# Substitutions in an antibody Fv directed at the Orenia PrcB-like protein

The target was the protease stability complex PrcB-like protein from Orenia, or possibly one domain of it.

Target sequence: MKSKITLMLLLFLLLTGCNQNLLQEGELLYKNTEDLKGEWQESNYPEDSRFVLIDDKNLDQFQEELRGVKGLRLDDQLAIYITLGERPSGGYGIQIKQVRKKDNKLLVVVKAVGPEPTDVVTQIITYPYDIVKLPLEELGKIKKVIFISEKGNKLREKNL

Starting Fv, numbered sequentially along each chain: VH: EVQLLESGPGLVKPSQTLSLTCTVSGGSIDDGPWSISWIRQHPGKGLEWIGYIDKDGDTKYNPSLKSRVAMSVDTSKNQFSLTLSSVTAADTAVYYCARLDFKDDKLDIWGQGTLVTVSS VL: DIQMTQSPSSLSASVGDRVTIACRASQSVLDSVNWYQQKPGKAPKLLIYAASNLQSGVPSRFSGSGSGTDFTLTISSVRPEDFATYFCQQALLGPSTFGQGTKVDIK

Computed backbone of the complex, before any changes:
């Protein structure tokens, strides 16, 4: 009986693991070690959410987004900036979980959270965002960046 | 308008090297982000991706063939090339080159294909 | 490698029939699935890209749907020129892989 149960557990684990392979594809370039707590409660991100790539050529377009960002060196870096846009309260967050490189593509895993009905949150307007800086030297030839939810759904795609 | 044409020997003996060229007409490889994939189709079977090469000479190969395959580009001749070494009868196939559009990750223009038979 | 499994392997249809061909990926490929038509002795021809986008010059009776692992090519009303073999392809991750093909024959 125990061997049959163990075999069924191994088979079950193999079947569930197949759907997560995409999130583990490629060379790891960045991984966030601090996890956001919570879940995104809606089917879509807000219409004013943004997923952008920032370099020294388009920096001027993002001066508001970059205000207060420390250690930014766009002469030899690519910045990945994501935001939920304007939110009516605290309790919202967005995070770049990891960045992987495969072939000529970056695969960027994103997590967003929103307040649950029972949460006690500040009643101020917020702009939840995250930014990750990657050395251009480590990127090589990247032709596309794909933003993916933790569940493996495509959120955005940017051609370079 | 833009067309691709594969050329090379139709018969190759076992253990030899298969060599093919893909000639671009109706356009110039220098005029944009050109890339091509090589694909082969075994008799009565499906399609197998061999790899791709862009106009700058950067390649990615199918791991199953990587030890035997090489690709190159000559932009002055408007040509891409494929070699496959140490061939066997299992390498008998129709070989295609196709333009890879990285924007949409699609093979939008195909050559007519060329049959290569590996036989003693 | 990502396996692309097509079903059925073959089917028969009459002119005017609705034809549906399925393609399943062994793991998520997002929407990066293309569909090709191949007639005997000819190169494949691109029909659908990124799961649901119709390639320029392809008749509107062809459509595609799906995301993640399950994808479908549909011919809403089959015509005589549509009897061919159809292939799906995942184009997200190397090595790019193709389904085994679905032959559509006239009944």
């Amino acid at each position: 009986m125990k061997s049959k149960i163990t075999l069924m557990l191994l088979l079950f684990l193999l079947l569930t693991g197949c759907n997560q392979n995409l999130l583990q594809e490629g060379e790891l370039l960045y991984k966030n070690t601090e996890d956001l707590k919570g879940e995104w409660q809606e089917s879509n991100y807000p219409e004013d959410s943004r997923f952008v790539l920032i370099d020294d050529k388009n920096l001027d377009q993002f001066q508001e987004e970059l205000r207060g960002v420390k250690g930014l060196r766009l002469d030899d870096q690519l910045a990945i900036y994501i935001t939920l846009g304007e939110r009516p309260s605290g309790g919202y967050g967005i995070q770049i979980k990891q960045v992987r490189k495969k072939d000529n593509k970056l695969l960027v895993v994103v997590k967003a959270v929103g307040p649950e009905p029972t949460d006690v949150v500040t009643q101020i307007i917020t702009y939840p965002y995250d930014i990750v800086k990657l050395p251009l030297e480590e990127l090589g030839k990247i032709k596309k960046v794909i933003f993916i939810s933790e569940k493996g759904n495509k959120l955005r795609e940017k051609n370079l | 308008e833009v067309q691709l044409l594969e050329s090379g020997p139709g018969l190759v003996k076992p253990s030899q090297t298969l060599s093919l060229t893909c000639t671009v007409s109706g356009g110039s490889i220098d005029d944009g982000p050109w890339s091509i994939s090589w694909i082969r189709q075994h008799p009565g079977k499906g399609l197998e991706w061999i790899g791709y090469i862009d106009k700058d000479g950067d390649t990615k190969y199918n791991p199953s063939l990587k030890s035997r395959v090489a690709m190159s580009v000559d932009t002055s001749k408007n040509q891409f090339s494929l070699t496959l070494s140490s061939v066997t009868a299992a390498d008998t196939a129709v070989y295609y080159c196709a333009r890879l559009d990285f924007k949409d990750d699609k093979l939008d223009i195909w050559g007519q294909g060329t049959l290569v038979t590996v036989s003693s | 490698d990502i396996q692309m499994t097509q079903s059925p392997s073959s089917l028969s249809a009459s002119v005017g029939d609705r034809v549906t061909i399925a393609c399943r990926a062994s793991q998520s490929v997002l929407d990066s699935v293309n569909w090709y038509q191949q007639k005997p002795g000819k190169a494949p021809k691109l029909l659908i890209y990124a799961a649901s986008n119709l390639q320029s010059g392809v008749p509107s009776r062809f459509s595609g749907s799906g995301s993640g692992t399950d994808f479908t090519l549909t011919i809403s009303s089959v015509r005589p020129e549509d009897f061919a073999t159809y292939f799906c392809q995942q184009a997200l991750l190397g090595p790019s892989t193709f389904g085994q093909g679905t032959k559509v024959d006239i009944k």

All structures and binding effects described here were computed, and none was measured.

## Step 1. Light-chain Leu30→Tyr

Light-chain Leu30→Tyr ranked far worse than the parent, which at this point was the starting design. In CDR-L1, Leu30 had rested against target Leu22, Ile148 and Lys154, a largely nonpolar patch suited to an aliphatic side chain. The tyrosine variant could not be placed reliably on the target. Its longer, rigid ring and polar hydroxyl may have fitted the patch poorly. Leucine was retained.

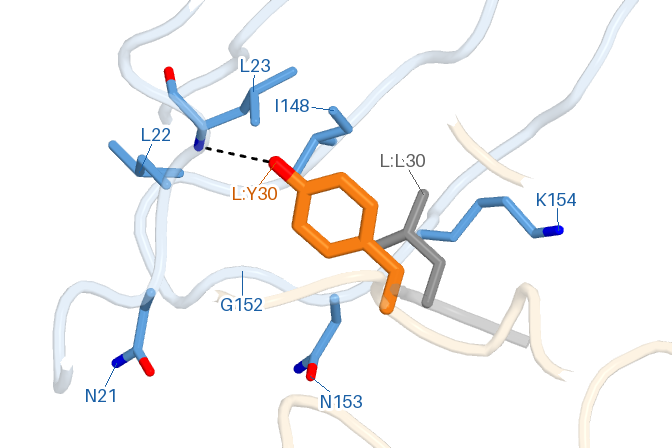
Light-chain Leu30→Tyr is shown with target Leu22, Ile148, Lys154 and nearby residues, with the old side chain in gray, the new one in orange and the target's residues in blue. Throughout, dashed lines are the polar contacts of just the one model drawn; the description keeps to bonds found in a majority of the models.

## Step 2. Heavy-chain Lys103→Leu

The predicted effect of heavy-chain Lys103→Leu was strongly negative. This CDR-H3 lysine had formed a backbone hydrogen bond with target Lys144 and lain against Asn159. With leucine, no dependable model of the complex emerged. A bulky, branched hydrocarbon may have been unsuitable beside these polar strand residues, and the parent was kept.

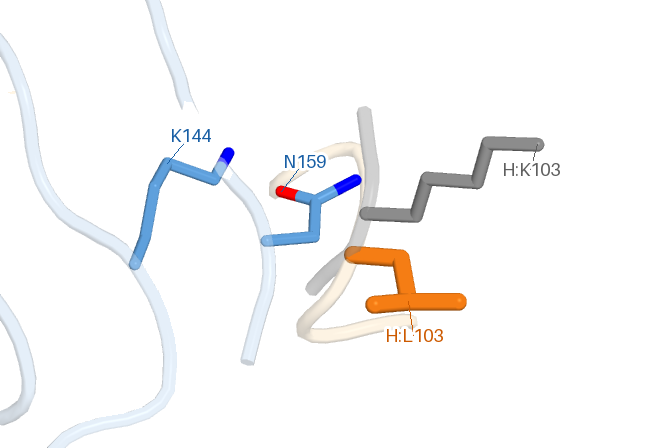
Heavy-chain Lys103→Leu is shown with target Lys144 and Asn159.

## Step 3. Heavy-chain Lys103→Asn

Heavy-chain Lys103→Asn was superior to the parent by the score. Asparagine preserved the backbone hydrogen bond to target Lys144 and the packing against Asn159, and added a backbone hydrogen bond to Asn159. The shorter residue may have let the loop settle against the target while removing a positive charge near Lys144. Charge removal alone was an insufficient explanation, since leucine was also neutral. This variant became the parent.

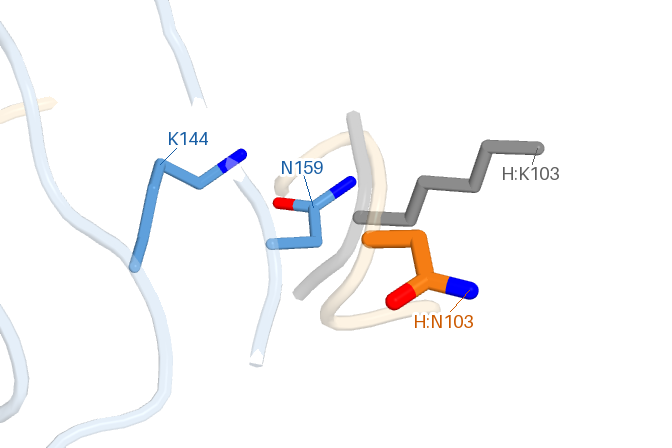
Heavy-chain Lys103→Asn is shown beside target Lys144 and Asn159.

## Step 4. Light-chain Gly94→Asn

With light-chain Gly94→Asn, the design ranked worse. Gly94 in CDR-L3 had made a backbone hydrogen bond to target Asp103. Asparagine also hydrogen-bonded to Asp103 and packed against it, although the bond was no longer a backbone one. These contacts did not clearly explain the decline, and the substitution was discarded.

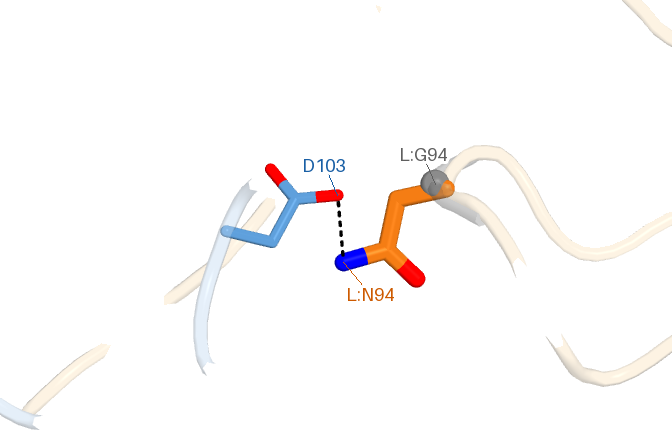
Light-chain Gly94→Asn is shown with target Asp103.

## Step 5. Heavy-chain Asp54→Asn

Heavy-chain Asp54→Asn proved far inferior by the score. In the parent, this CDR-H2 aspartate formed a salt bridge with target Lys141, whereas in the starting model it had paired with Lys143. The variant's binding mode was uncertain. Because asparagine is nearly the same size as aspartate but uncharged, the result suggested that negative charge mattered beside these lysines. Aspartate was retained.

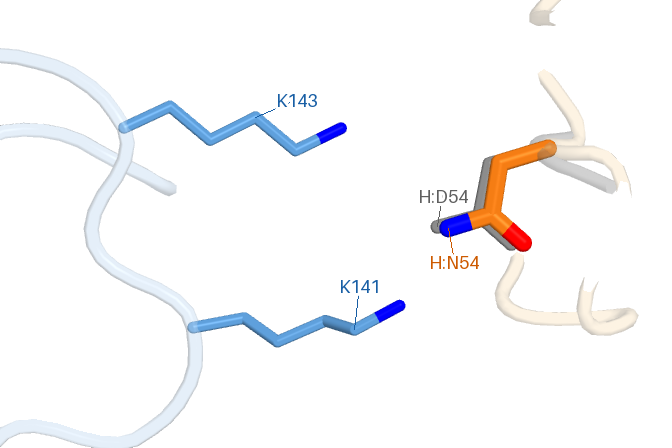
Heavy-chain Asp54→Asn is shown with target Lys141 and Lys143, the variant being laid onto the parent's pose.

## Step 6. Heavy-chain Asp58→Asn

For heavy-chain Asp58→Asn, the predicted effect was strongly negative. Asp58, also in CDR-H2, had packed against target Lys141 and formed a salt bridge with it. The amide variant yielded no trustworthy arrangement of the complex. As at position 54, the likely cause was the loss of a carboxylate facing a lysine, and the parent was unchanged.

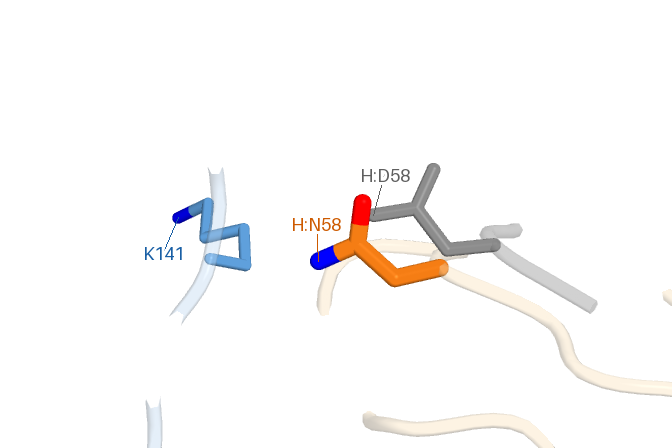
Heavy-chain Asp58→Asn is shown with target Lys141.

## Step 7. Light-chain Leu93→Trp

Light-chain Leu93→Trp ranked far better than the parent. Leucine in this CDR-L3 position had touched target Glu25 and Lys102, and tryptophan extended that footprint to Asp103 and Lys105. A broad aromatic face can lie along the hydrocarbon portions of lysine side chains, which plausibly accounted for the gain.

Neighbouring contacts also shifted. Light-chain Ser28 and Asp31 gained packing against target Leu22 and Lys154, respectively, while light-chain Leu92 lost its packing against Leu22 and light-chain Leu30 its packing against Lys154. The tryptophan was carried forward.

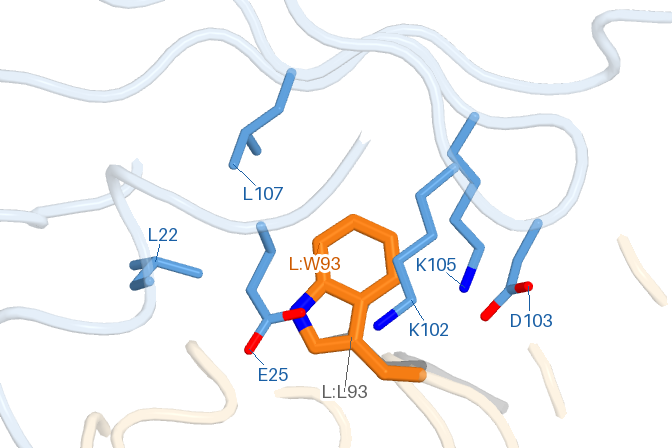
Light-chain Leu93→Trp is shown among target Leu22, Glu25, Lys102, Asp103, Lys105 and Leu107.

## Step 8. Heavy-chain Asp54→Glu + light-chain Gly94→Phe

The combination heavy-chain Asp54→Glu + light-chain Gly94→Phe had a positive predicted effect. Asp54 bridged both target Lys141 and Lys143 in this parent, and the longer glutamate preserved that pairing. Phe94 kept the backbone hydrogen bond to target Asp103 and added packing against Asp103 and Asn104.

Elsewhere, heavy-chain Asp58 gained packing against target Lys141, heavy-chain Asn103 a hydrogen bond to Asn159, and light-chain Leu92 packing against Lys105. Hydrogen bonds were lost between heavy-chain Tyr52 and target Asn104 and between light-chain Ala91 and target Lys105, and light-chain Trp93 no longer packed against Glu25. Neither substitution was tested alone, so the improvement could be credited only to the pair. Both entered the new parent.

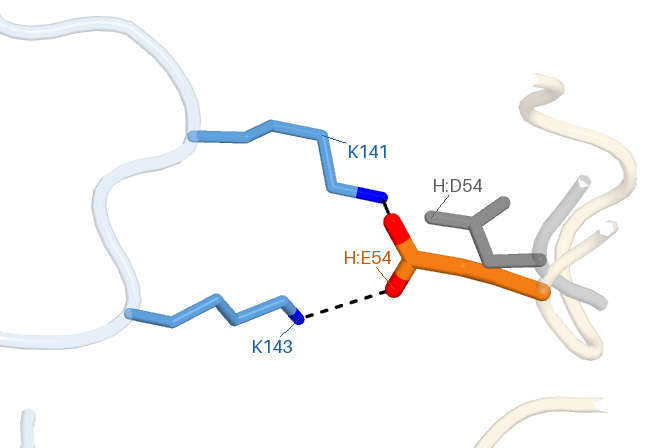
Heavy-chain Asp54→Glu is shown with target Lys141 and Lys143.

## Step 9. Heavy-chain Tyr52→Phe + light-chain Trp93→Tyr

The variant carrying heavy-chain Tyr52→Phe + light-chain Trp93→Tyr ranked far worse. Tyr52 in CDR-H2 had only grazed target Asn104, and phenylalanine made no persistent contact with the target. Tyr93 remained against target Lys102 and Leu107 but exchanged Asp103 and Lys105 for Leu22 and Glu25. The decline could have reflected the hydroxyl removed at position 52, the different ring at position 93, or both. Neither substitution was kept.

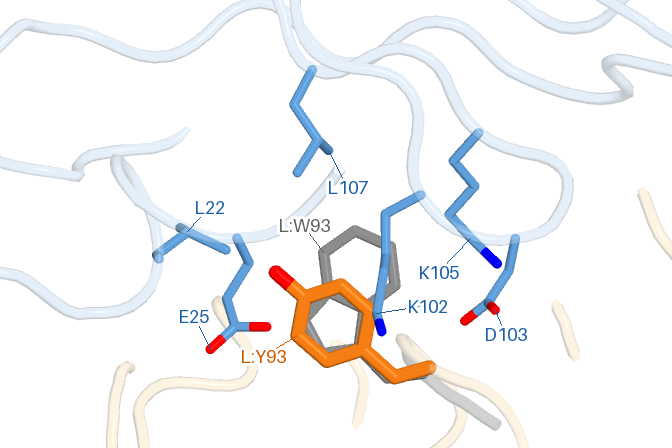
Light-chain Trp93→Tyr is shown among target Leu22, Glu25, Lys102, Asp103, Lys105 and Leu107.

## Step 10. Light-chain Leu92→Gly

By the score, light-chain Leu92→Gly was inferior to the parent. Glycine maintained this CDR-L3 residue's backbone hydrogen bond to target Lys105 but gave up leucine's packing against it. Heavy-chain Phe102 also lost its backbone hydrogen bond to target Lys144. The leucine side chain probably helped by covering part of Lys105 and may have steadied the loop, so it stayed in the design.

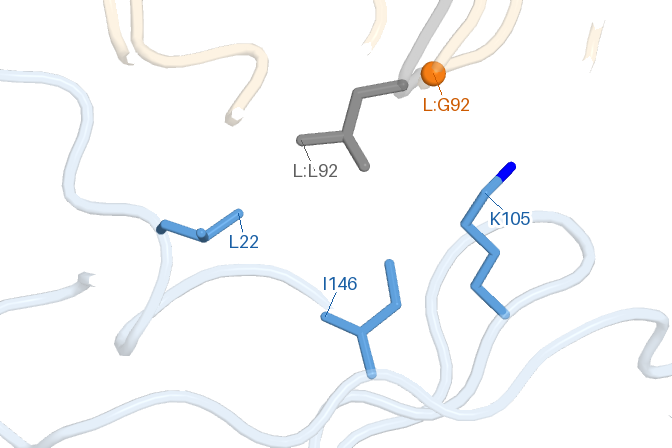
Light-chain Leu92→Gly is shown with target Leu22, Lys105 and Ile146.

## Step 11. Heavy-chain Asp56→Ile

A negative predicted effect followed heavy-chain Asp56→Ile. The CDR-H2 aspartate had formed a salt bridge with target Lys141, whereas isoleucine found no lasting partner on the target. The hydrogen bond from heavy-chain Asn103 to target Asn159 also disappeared. The result was consistent with a preference for acidic groups around Lys141, although the penalty was smaller than those at positions 54 and 58. The parent was retained.

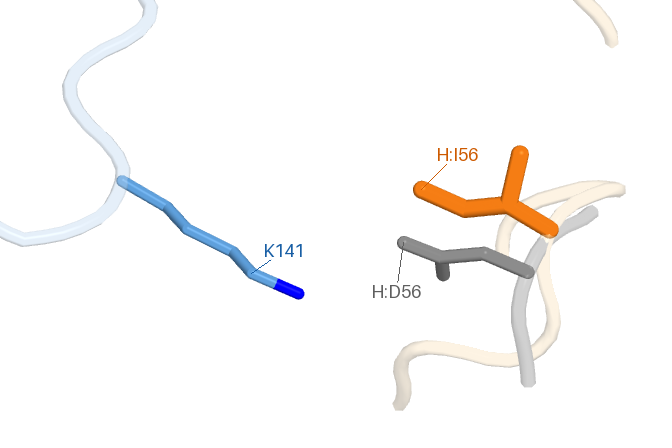
Heavy-chain Asp56→Ile is shown with target Lys141.

## Step 12. Light-chain Trp93→Leu + Phe94→Arg

Light-chain Trp93→Leu + Phe94→Arg was far inferior to the parent by the score. Trp93 had covered target Lys102, Asp103, Lys105 and Leu107, while Phe94 had packed against Asp103 and Asn104 and made a backbone hydrogen bond to Asp103. The variant could not be positioned with confidence. Returning to leucine reversed the favorable substitution of step 7, and arginine brought positive charge toward a lysine-rich surface, but their separate effects were unresolved. Both aromatic residues were kept.

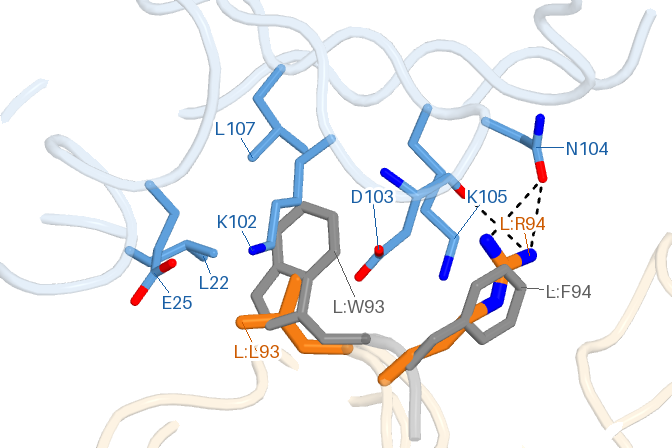
Light-chain Trp93→Leu + Phe94→Arg is shown with target Leu22, Glu25, Lys102, Asp103, Asn104, Lys105 and Leu107.

## Step 13. Heavy-chain Asn103→Gly

Heavy-chain Asn103→Gly ranked about level with the parent. Glycine gave up asparagine's packing against target Asn159 but made backbone hydrogen bonds to both Lys144 and Asn159. Adjacent heavy-chain Phe102 lost its backbone bond to Lys144. Together with steps 2 and 3, this suggested that the position depended mainly on backbone interactions and favored a compact residue, with the amide being dispensable. The parent kept asparagine.

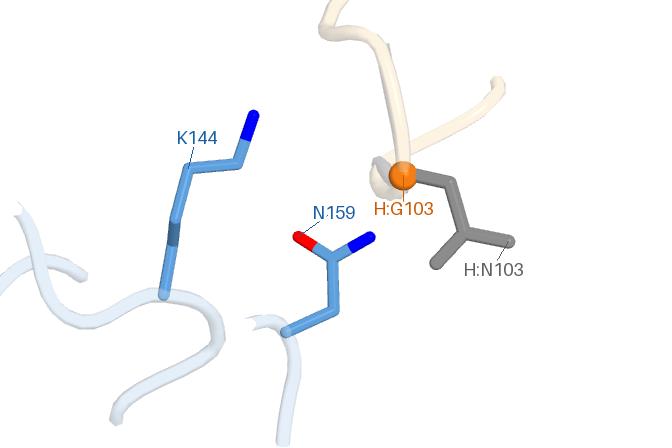
Heavy-chain Asn103→Gly is shown with target Lys144 and Asn159.

## Step 14. Light-chain Trp93→Phe

The predicted effect of light-chain Trp93→Phe was essentially neutral. Phenylalanine stayed against target Lys102 and Leu107 and contacted Leu22 and Glu25 in place of Asp103 and Lys105, so a smaller aromatic ring appeared sufficient. Tyrosine had touched the same residues in step 9, which made that footprint an unlikely explanation for the large decline there. The added hydroxyl and heavy-chain Tyr52→Phe both remained possible causes. Tryptophan was retained.

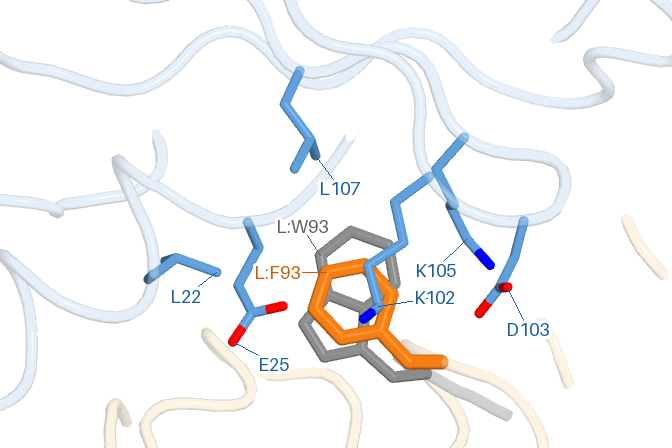
Light-chain Trp93→Phe is shown among target Leu22, Glu25, Lys102, Asp103, Lys105 and Leu107.

## Final design and preferences of the target

The best design overall arose in step 8 and carried heavy-chain Asp54→Glu + Lys103→Asn and light-chain Leu93→Trp + Gly94→Phe. It ranked far better than the starting Fv, and its interface was predicted with confidence.

Final Fv: VH: EVQLLESGPGLVKPSQTLSLTCTVSGGSIDDGPWSISWIRQHPGKGLEWIGYIEKDGDTKYNPSLKSRVAMSVDTSKNQFSLTLSSVTAADTAVYYCARLDFNDDKLDIWGQGTLVTVSS VL: DIQMTQSPSSLSASVGDRVTIACRASQSVLDSVNWYQQKPGKAPKLLIYAASNLQSGVPSRFSGSGSGTDFTLTISSVRPEDFATYFCQQALWFPSTFGQGTKVDIK

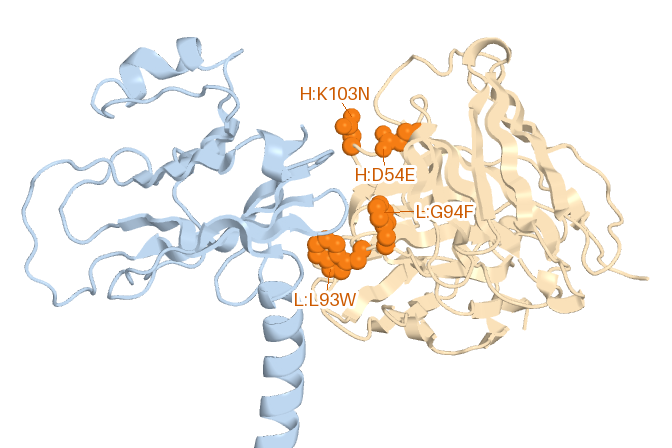
The whole final complex is shown with the target in pale blue, the binder in pale orange and the side chains that differ from the start as orange spheres.

The predictions favored acidic side chains facing the target's lysines. Heavy-chain Glu54, Asp56 and Asp58 surrounded target Lys141, with Glu54 also reaching Lys143. Heavy-chain Asp105 paired with target Lys105 and Lys144, and light-chain Asp31 with Lys154, despite lying near acidic Glu157. These last two positions were not varied, nor were heavy-chain Phe102, which lay against target Lys143, and light-chain Gln27, which hydrogen-bonded to Glu25.

At heavy-chain position 103, the models favored a compact residue, asparagine or glycine, able to make backbone hydrogen bonds near target Lys144 and Asn159. In the light chain, they favored leucine at position 30 against target Leu22, Ile146 and Ile148, leucine at 92 against Lys105, and tryptophan or phenylalanine at 93 against Lys102 and Leu107. Phenylalanine at 94, beside target Asp103 and Asn104, was supported only in combination with heavy-chain Glu54.

The predictions argued against neutralizing the acidic CDR-H2 residues, placing leucine at heavy-chain 103, or introducing light-chain Tyr30, Gly92 or Asn94. Heavy-chain Phe52 with light-chain Tyr93, and light-chain Leu93 with Arg94, were disfavored as pairs.